User: The target is a bacterial plasmid maintenance system killer protein: MIRSFIDKDAEKIWLGERSRRLPADIQLVARRKLRMLNAAAHLDDLRIPPANRLEALKGQQRGQYSIRINDQWRICFRWMEGDVVQVEIVDYH

The starting binder is a nanobody: EVQLVESGGGVVQPGGSLRLSCAASGFTLSKYILYWYRQAAGIERELIASIFPGGNTNYVDSVKGRFTISRDNSENTMYLQMNSLRAEDTGLYYCAAEYFGDDDPVVEYWGQGTLVTVSS

Modelled complex:
């Protein structure tokens, strides 16, 4: 279950609102990916479908994971025993 | 035609049990993430249970230990076994199926809902 956001725009999308800062063309996909993230029981559930490209982040982001929205945008989060916290939508440009 | 059809709703006393079914036609459930949602009067639809293609399940805290989601791929049907029912479980229960393609838009199907009423 998603328990917290550190990104107000990601939280707006989750609540069904539009973000003015994020591209309009990613917001429907982002909300659907957040729904999948909220429903996941195990981290490995997010490897299906492979298009998520679930990645454990390194360096200063150690302990975080990401799943893909498209080639430019990802959802980053921490996994805590079935709960998802500190959710944000990140530009990988 | 693609459809999800819920059945098994009805009136039950507190502490009772019901088994909901969600039958799919026009597509195969096995590759989909499957959900049960419920909607009580005056409240937005809420996720209550999920099952992933690998068989892992998840539940919201309010139904953990009382409800069991399952999938029967040979009958192309998903189930929700609801035990120890409470008045707050009253609502419209929807099944949904989602598939996330590699580079394609999300495919999403919803059923029409089946009513569960828990009352003395």
């Amino acid at each position: 279950m998603i328990r917290s956001f550190i990104d107000k725009d990601a939280e707006k999308i989750w609540l069904g609102e539009r973000s003015r800062r994020l591209p309009a063309d990613i917001q429907l996909v982002a909300r659907r990916k957040l729904r999948m993230l909220n429903a996941a029981a195990h981290l490995d559930d997010l490897r299906i479908p492979p298009a998520n490209r679930l990645e454990a982040l390194k360096g200063q982001q150690r302990g975080q994971y990401s799943i893909r929205i498209n080639d430019q945008w990802r959802i980053c989060f921490r996994w805590m025993e079935g709960d998802v916290v500190q959710v944000e939508i990140v530009d990988y440009h | 035609e693609v459809q999800l059809v819920e059945s098994g709703g009805g009136v039950v006393q507190p502490g009772g049990s019901l088994r909901l079914s969600c039958a799919a036609s026009g597509f195969t459930l096995s590759k989909y993430i499957l959900y049960w949602y419920r909607q009580a009067a005056g409240i937005e639809r809420e996720l209550i249970a999920s099952i992933f293609p690998g068989g892992n399940t998840n539940y919201v805290d309010s139904v953990k230990g009382r409800f069991t989601i399952s999938r029967d791929n040979s009958e192309n049907t998903m189930y929700l076994q609801m035990n120890s029912l409470r008045a707050e479980d009253t609502g419209l229960y929807y099944c949904a199926a989602e598939y996330f393609g590699d580079d394609d838009p999300v495919v999403e199907y919803w059923g029409q809902g089946t009513l569960v009423t828990v009352s003395s």

How does it sit on the target?

Expert: It lies across the target's helical stretch from Arg32 to Ala39, numbering each chain sequentially rather than by an antibody scheme. Binder Ile33, Phe52 and Phe100, one from each CDR loop, surround target Met36, while binder Glu98 and Glu108 form salt bridges with the helix's arginines. All structures here are computed, and every effect reflects a model's rating of the interface rather than a measurement.

User: Does V107A disrupt association with the target?

Expert: No, it is predicted to promote association, and it joins the parent sequence, the best design so far. Neither side chain at this CDR3 position steadily touches the target. Binder Pro53 gains contact with target Ile48, so the benefit may be indirect.

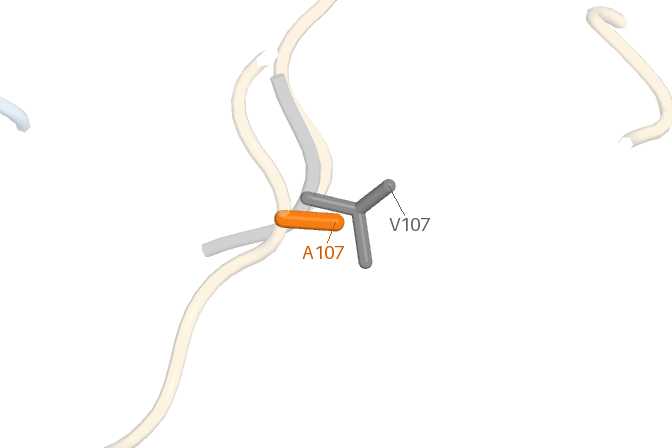
V107A, with the old side chain gray and the new one orange; target residues, blue in close-ups, are too distant to appear. Here and below, any dashes link polar atoms that lie close in one sampled model; some don't hold up in repeat predictions, and the text doesn't count them.

User: Does E108D tend to improve or spoil binding?

Expert: It tends to spoil predicted binding, so Glu108 stays. This CDR3 glutamate forms salt bridges with target Arg32 and Arg35, whereas the mutant cannot be placed reliably. Aspartate keeps the charge but may lack the reach.

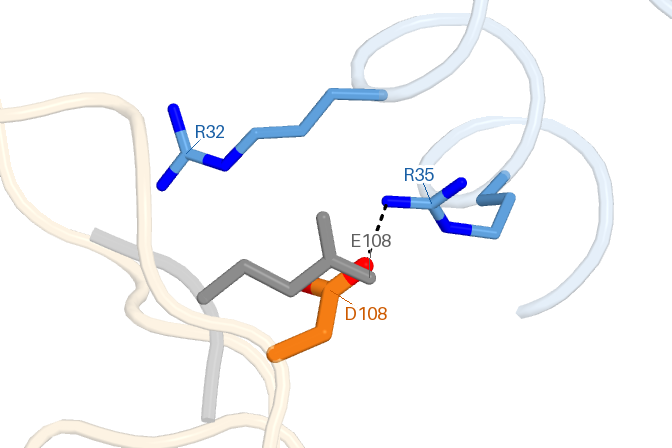
E108D beside target Arg32 and Arg35.

User: Is F52V bad news for binding?

Expert: Yes, very bad news in the prediction, and the parent sequence stands. In CDR2, Phe52 rests against target Met36, Ala39, Ala40 and Asp45. The mutant has no dependable placement, perhaps because valine leaves a gap that this sequence cannot accommodate.

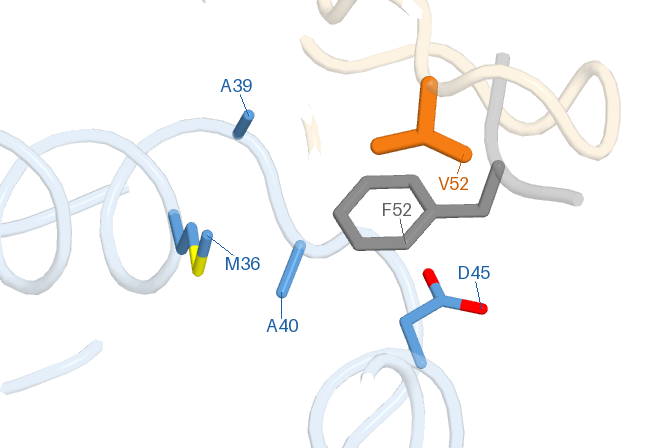
F52V with target Met36, Ala39, Ala40 and Asp45.

User: Which way does affinity move with N56S?

Expert: Upward, as modelled, and the swap is kept. This CDR2 residue gives up contact with target His42 but still hydrogen-bonds to Asp45. A smaller polar group may make that bond more comfortably.

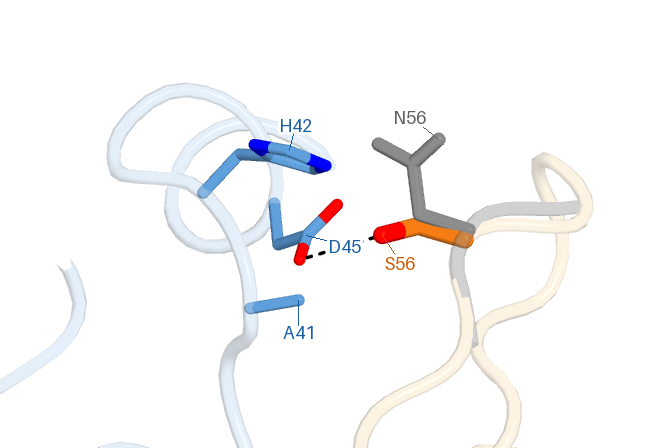
N56S near target Ala41, His42 and Asp45.

User: Would P105Y hurt the binder's grip?

Expert: No, it is expected to improve it, and it carries forward. Neither residue at this CDR3 position makes lasting target contact, and binder Val106 loses its backbone hydrogen bond to target Arg32. The contacts do not explain the gain.

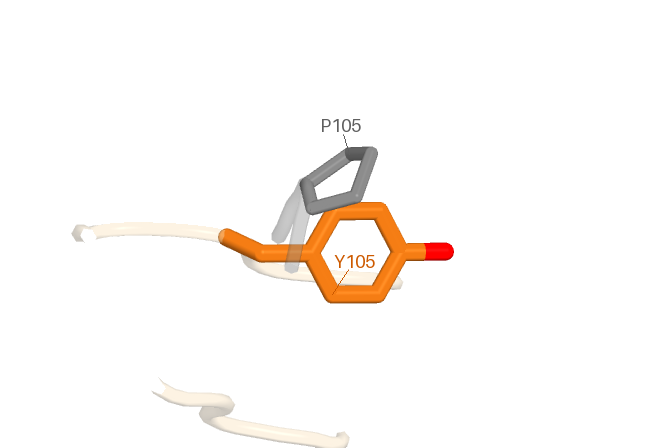
P105Y, with no target residue near enough to draw.

User: Does Y35S disrupt association?

Expert: Yes, predicted association weakens, so Tyr35 stays. Its ring in CDR1 lies against target Arg35 and Ala39, which serine seems too short to reach. Contacts also shift elsewhere, with binder Phe52 and Pro53 leaving target Ile48.

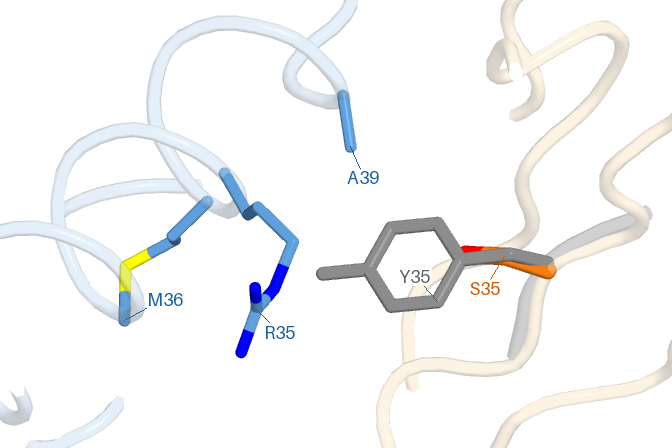
Y35S with target Arg35, Met36 and Ala39.

User: Do F52V, E98L and G101S together improve or spoil binding?

Expert: They improve predicted binding, and all three enter the parent sequence. Val52 keeps only target Ala39 from the ring's contacts. In CDR3, Leu98 trades a salt bridge with target Arg35 for packing against Arg32, while Ser101 grazes Pro49 and Ala51. Binder Tyr35 and Asn58 gain hydrogen bonds to the target backbone, though Ser50 loses one. Since F52V alone is harmful, context evidently matters, but no single swap can take the credit.

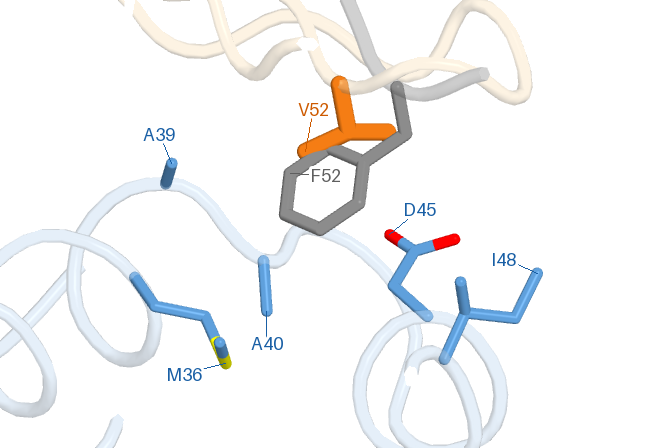
F52V, one of the three swaps, with target Met36, Ala39, Ala40, Asp45 and Ile48.

User: Is I33M bad news for binding?

Expert: Yes, computed binding falls sharply, so Ile33 stays. Both CDR1 side chains touch target Met36, but in the mutant binder Tyr35 loses its bond to the target backbone and Val52 leaves target Ala39. The longer methionine may displace its neighbours.

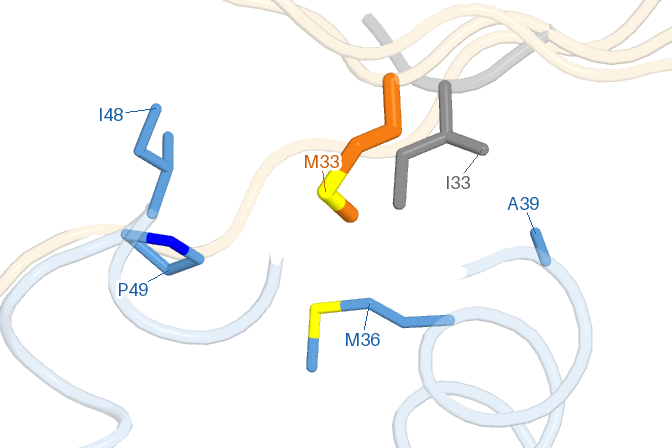
I33M with target Met36, Ala39, Ile48 and Pro49.

User: Where does affinity go with V52K, Y59L and D104S?

Expert: Steeply downward in the prediction, and none is kept. The binder sits differently, with Lys52 leaving target Ala39 for Asp44 and a salt bridge to Asp45. In CDR2, Leu59 loses a faint contact with target Met1, and in CDR3, Ser104 meets target Arg32 and Lys33 instead of pairing with Arg68. The individual effects cannot be separated.

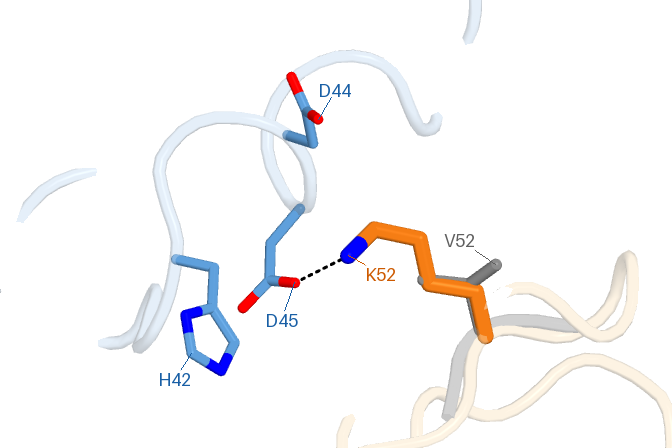
V52K near target His42, Asp44 and Asp45, with the old binder laid onto the new pose.

User: Would Y35E hurt the grip?

Expert: Yes, it is expected to weaken it greatly, so it is dropped. Glutamate forms a salt bridge with target Arg35 but loses tyrosine's backbone hydrogen bond and its packing against Arg35 and Ala39. Together with the serine mutant, this suggests the site needs the hydroxyl-bearing ring.

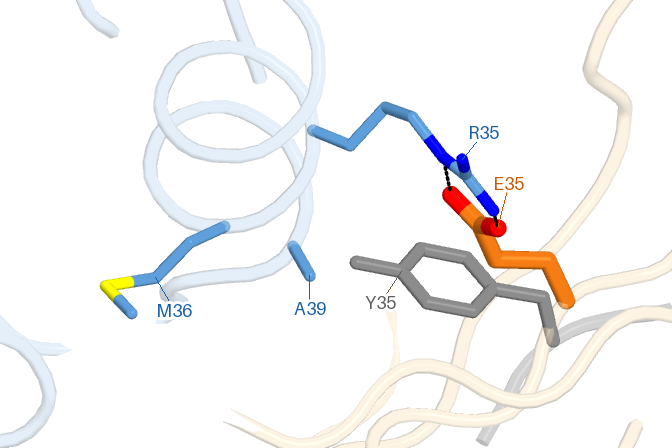
Y35E with target Arg35, Met36 and Ala39.

User: Does V106L disrupt association?

Expert: Yes, severely in the model, so Val106 stays. Both CDR3 side chains lean on target Arg32, leaving the drop unexplained by contacts. Valine's compact, branched shape may suit the loop better.

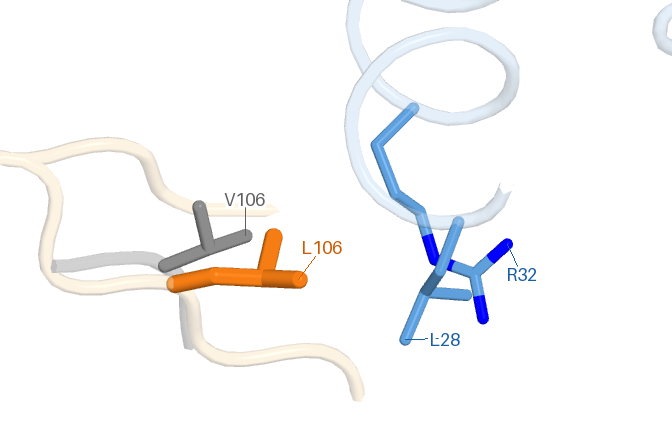
V106L beside target Leu28 and Arg32.

User: Does Y32F improve or spoil binding?

Expert: It seems to do neither in the prediction, and the parent sequence keeps Tyr32. Neither ring at this CDR1 position steadily engages the target, which may be why the hydroxyl matters little.

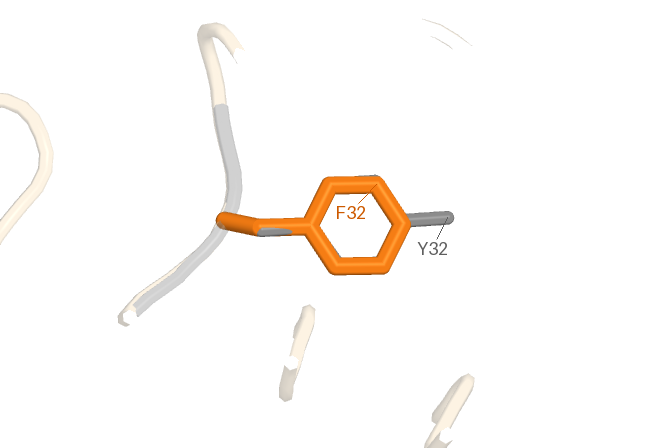
Y32F, with no target residue near enough to draw.

User: Are F100D, D102I and E108Q together bad news?

Expert: Yes, very bad news for predicted binding, and all are discarded. In the parent sequence's CDR3, Phe100 nestles against target Met36 and its surroundings, Asp102 bonds to the backbone of target Ala51, and Glu108 pairs with target Arg32 and Arg35. The mutant has no reliable placement, and any of the swaps could contribute.

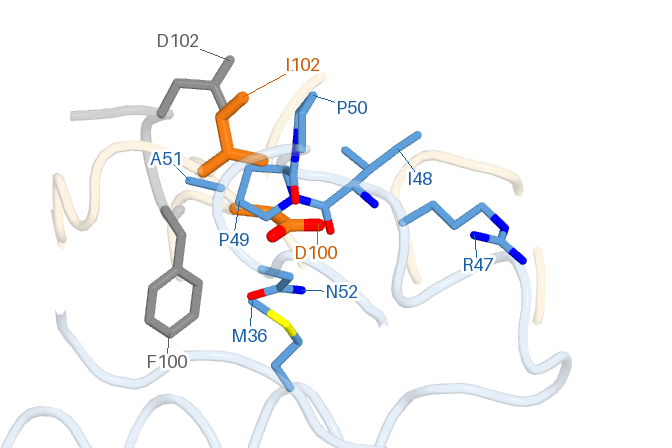
F100D and D102I laid onto the earlier pose, near target Met36, Pro49, Pro50 and Ala51.

User: Which way does affinity move with N58R?

Expert: Downward, as computed, so Asn58 stays. This CDR2 asparagine hydrogen-bonds to the backbone of target Asn38, Ala39 and Ala40. Arginine keeps the Ala40 bond and reaches target Gly82 and Asp83, but approaches the like-charged Arg3. Repulsion and lost bonds may outweigh its salt bridge with Asp83.

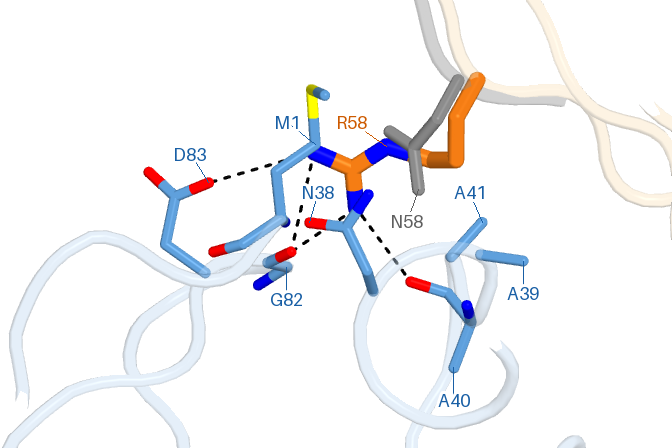
N58R with target Met1, Asn38 through Ala41, Gly82 and Asp83.

User: Would S56N, L98D and D104G hurt the grip?

Expert: Yes, the predicted grip is far weaker, and none carries forward. Asn56 regains target His42, Asp98 exchanges packing against target Arg32 for a salt bridge with Arg35, and Gly104 loses the bridge to target Arg68. Binder Asn58 and Asp102 also lose bonds to the target backbone, so the damage may be shared.

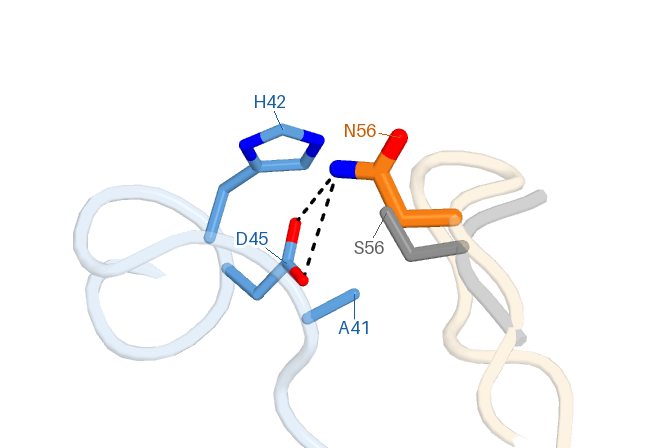
S56N near target Ala41, His42 and Asp45.

User: Do V52F, S56N and L98D disrupt association?

Expert: Yes, modelled association weakens, and the parent sequence stands. Phe52 recovers target Met36, Ala40 and Asp45, Asn56 regains His42, and Asp98 again leaves Arg32 for Arg35. Meanwhile, binder Tyr35 loses its hold on target Arg35. Broader contact in one place may cost a better fit elsewhere.

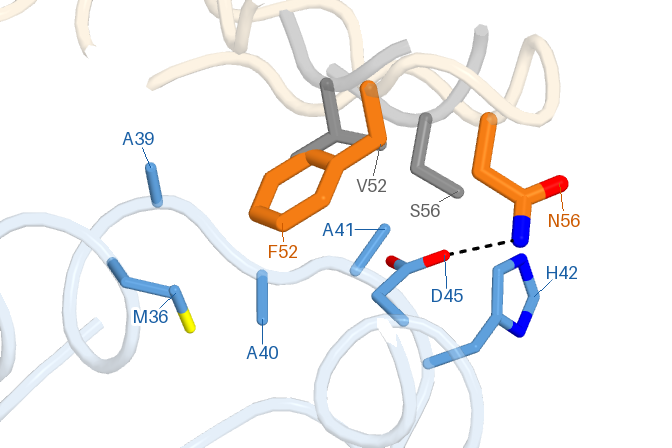
V52F and S56N with target Met36, Ala39 through His42, and Asp45.

User: Does N58F improve or spoil binding?

Expert: It badly spoils predicted binding and is not kept. The mutant cannot be positioned with confidence. Phenylalanine's side chain cannot make asparagine's hydrogen bonds to the target backbone and, like arginine, may be too large here.

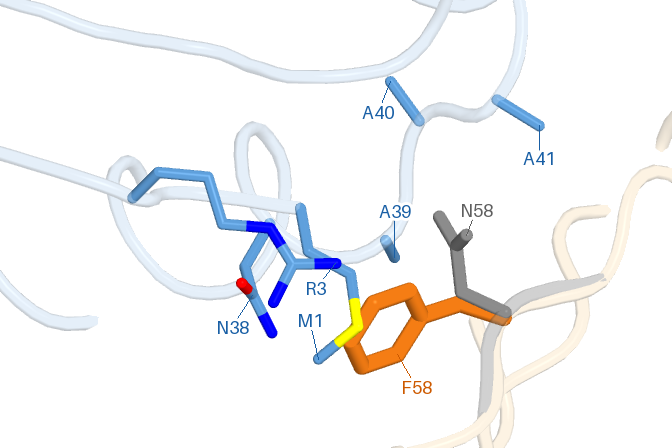
N58F laid onto the earlier pose, near target Met1, Arg3 and Asn38 through Ala41.

User: Is F100D alone bad news?

Expert: Yes, predicted binding is far worse, so Phe100 stays. Its ring sits among target Arg32, Lys33, Met36 and Pro49, while the mutant finds no convincing placement. Despite the nearby positive charges, this patch probably offers mainly nonpolar surface, which aspartate covers poorly.

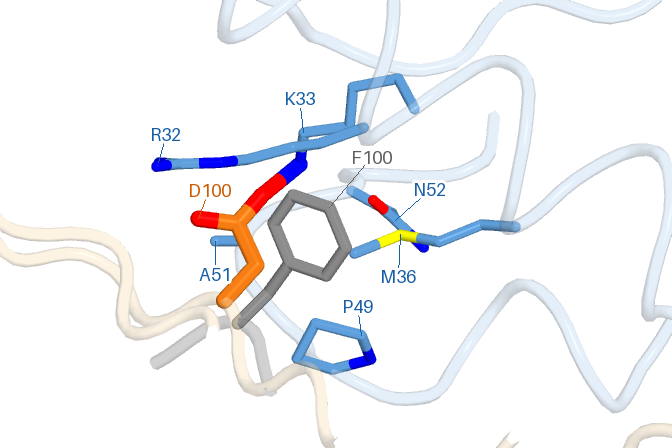
F100D with target Arg32, Lys33, Met36 and Pro49.

User: Which design is best overall?

Expert: The one carrying F52V, N56S, E98L, G101S, P105Y and V107A, which has a confidently modelled interface and far better predicted binding than the start: EVQLVESGGGVVQPGGSLRLSCAASGFTLSKYILYWYRQAAGIERELIASIVPGGSTNYVDSVKGRFTISRDNSENTMYLQMNSLRAEDTGLYYCAALYFSDDDYVAEYWGQGTLVTVSS

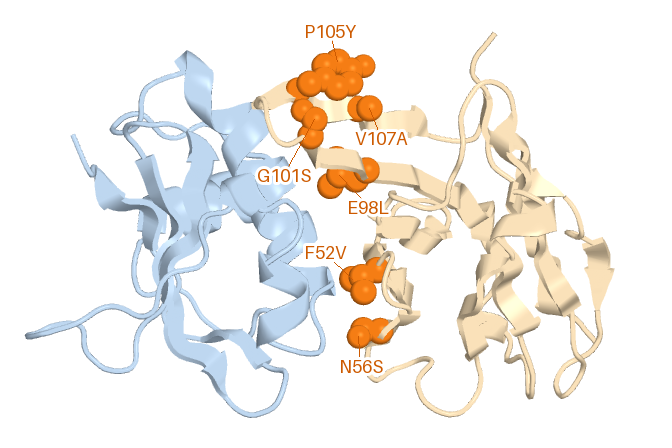
The final complex, with the target pale blue, the binder pale orange and the changed side chains as orange spheres.

User: What does this target want from a binder?

Expert: The predictions favor nonpolar cover for its helix: binder Phe100 and branched Ile33 against target Met36, Tyr35 against Arg35 and Ala39, and compact Val106 against Arg32. Binder Val52 and Leu98 suit this surface as part of a combination with Ser101.

Around that core, they favor polar groups of the right length: binder Asn58 for the target backbone, small Ser56 for Asp45, and Glu108 for Arg32 and Arg35. Binder Asp102 and Asp104 hold target Ala51 and Arg68, though neither is tested alone. Binder Tyr105 and Ala107 help without steady contact.

They disfavor removing the rings at binder positions 35 and 100, enlarging 58 or 106, putting methionine at 33, shortening 108, and giving up packing or backbone hydrogen bonds for a new salt bridge.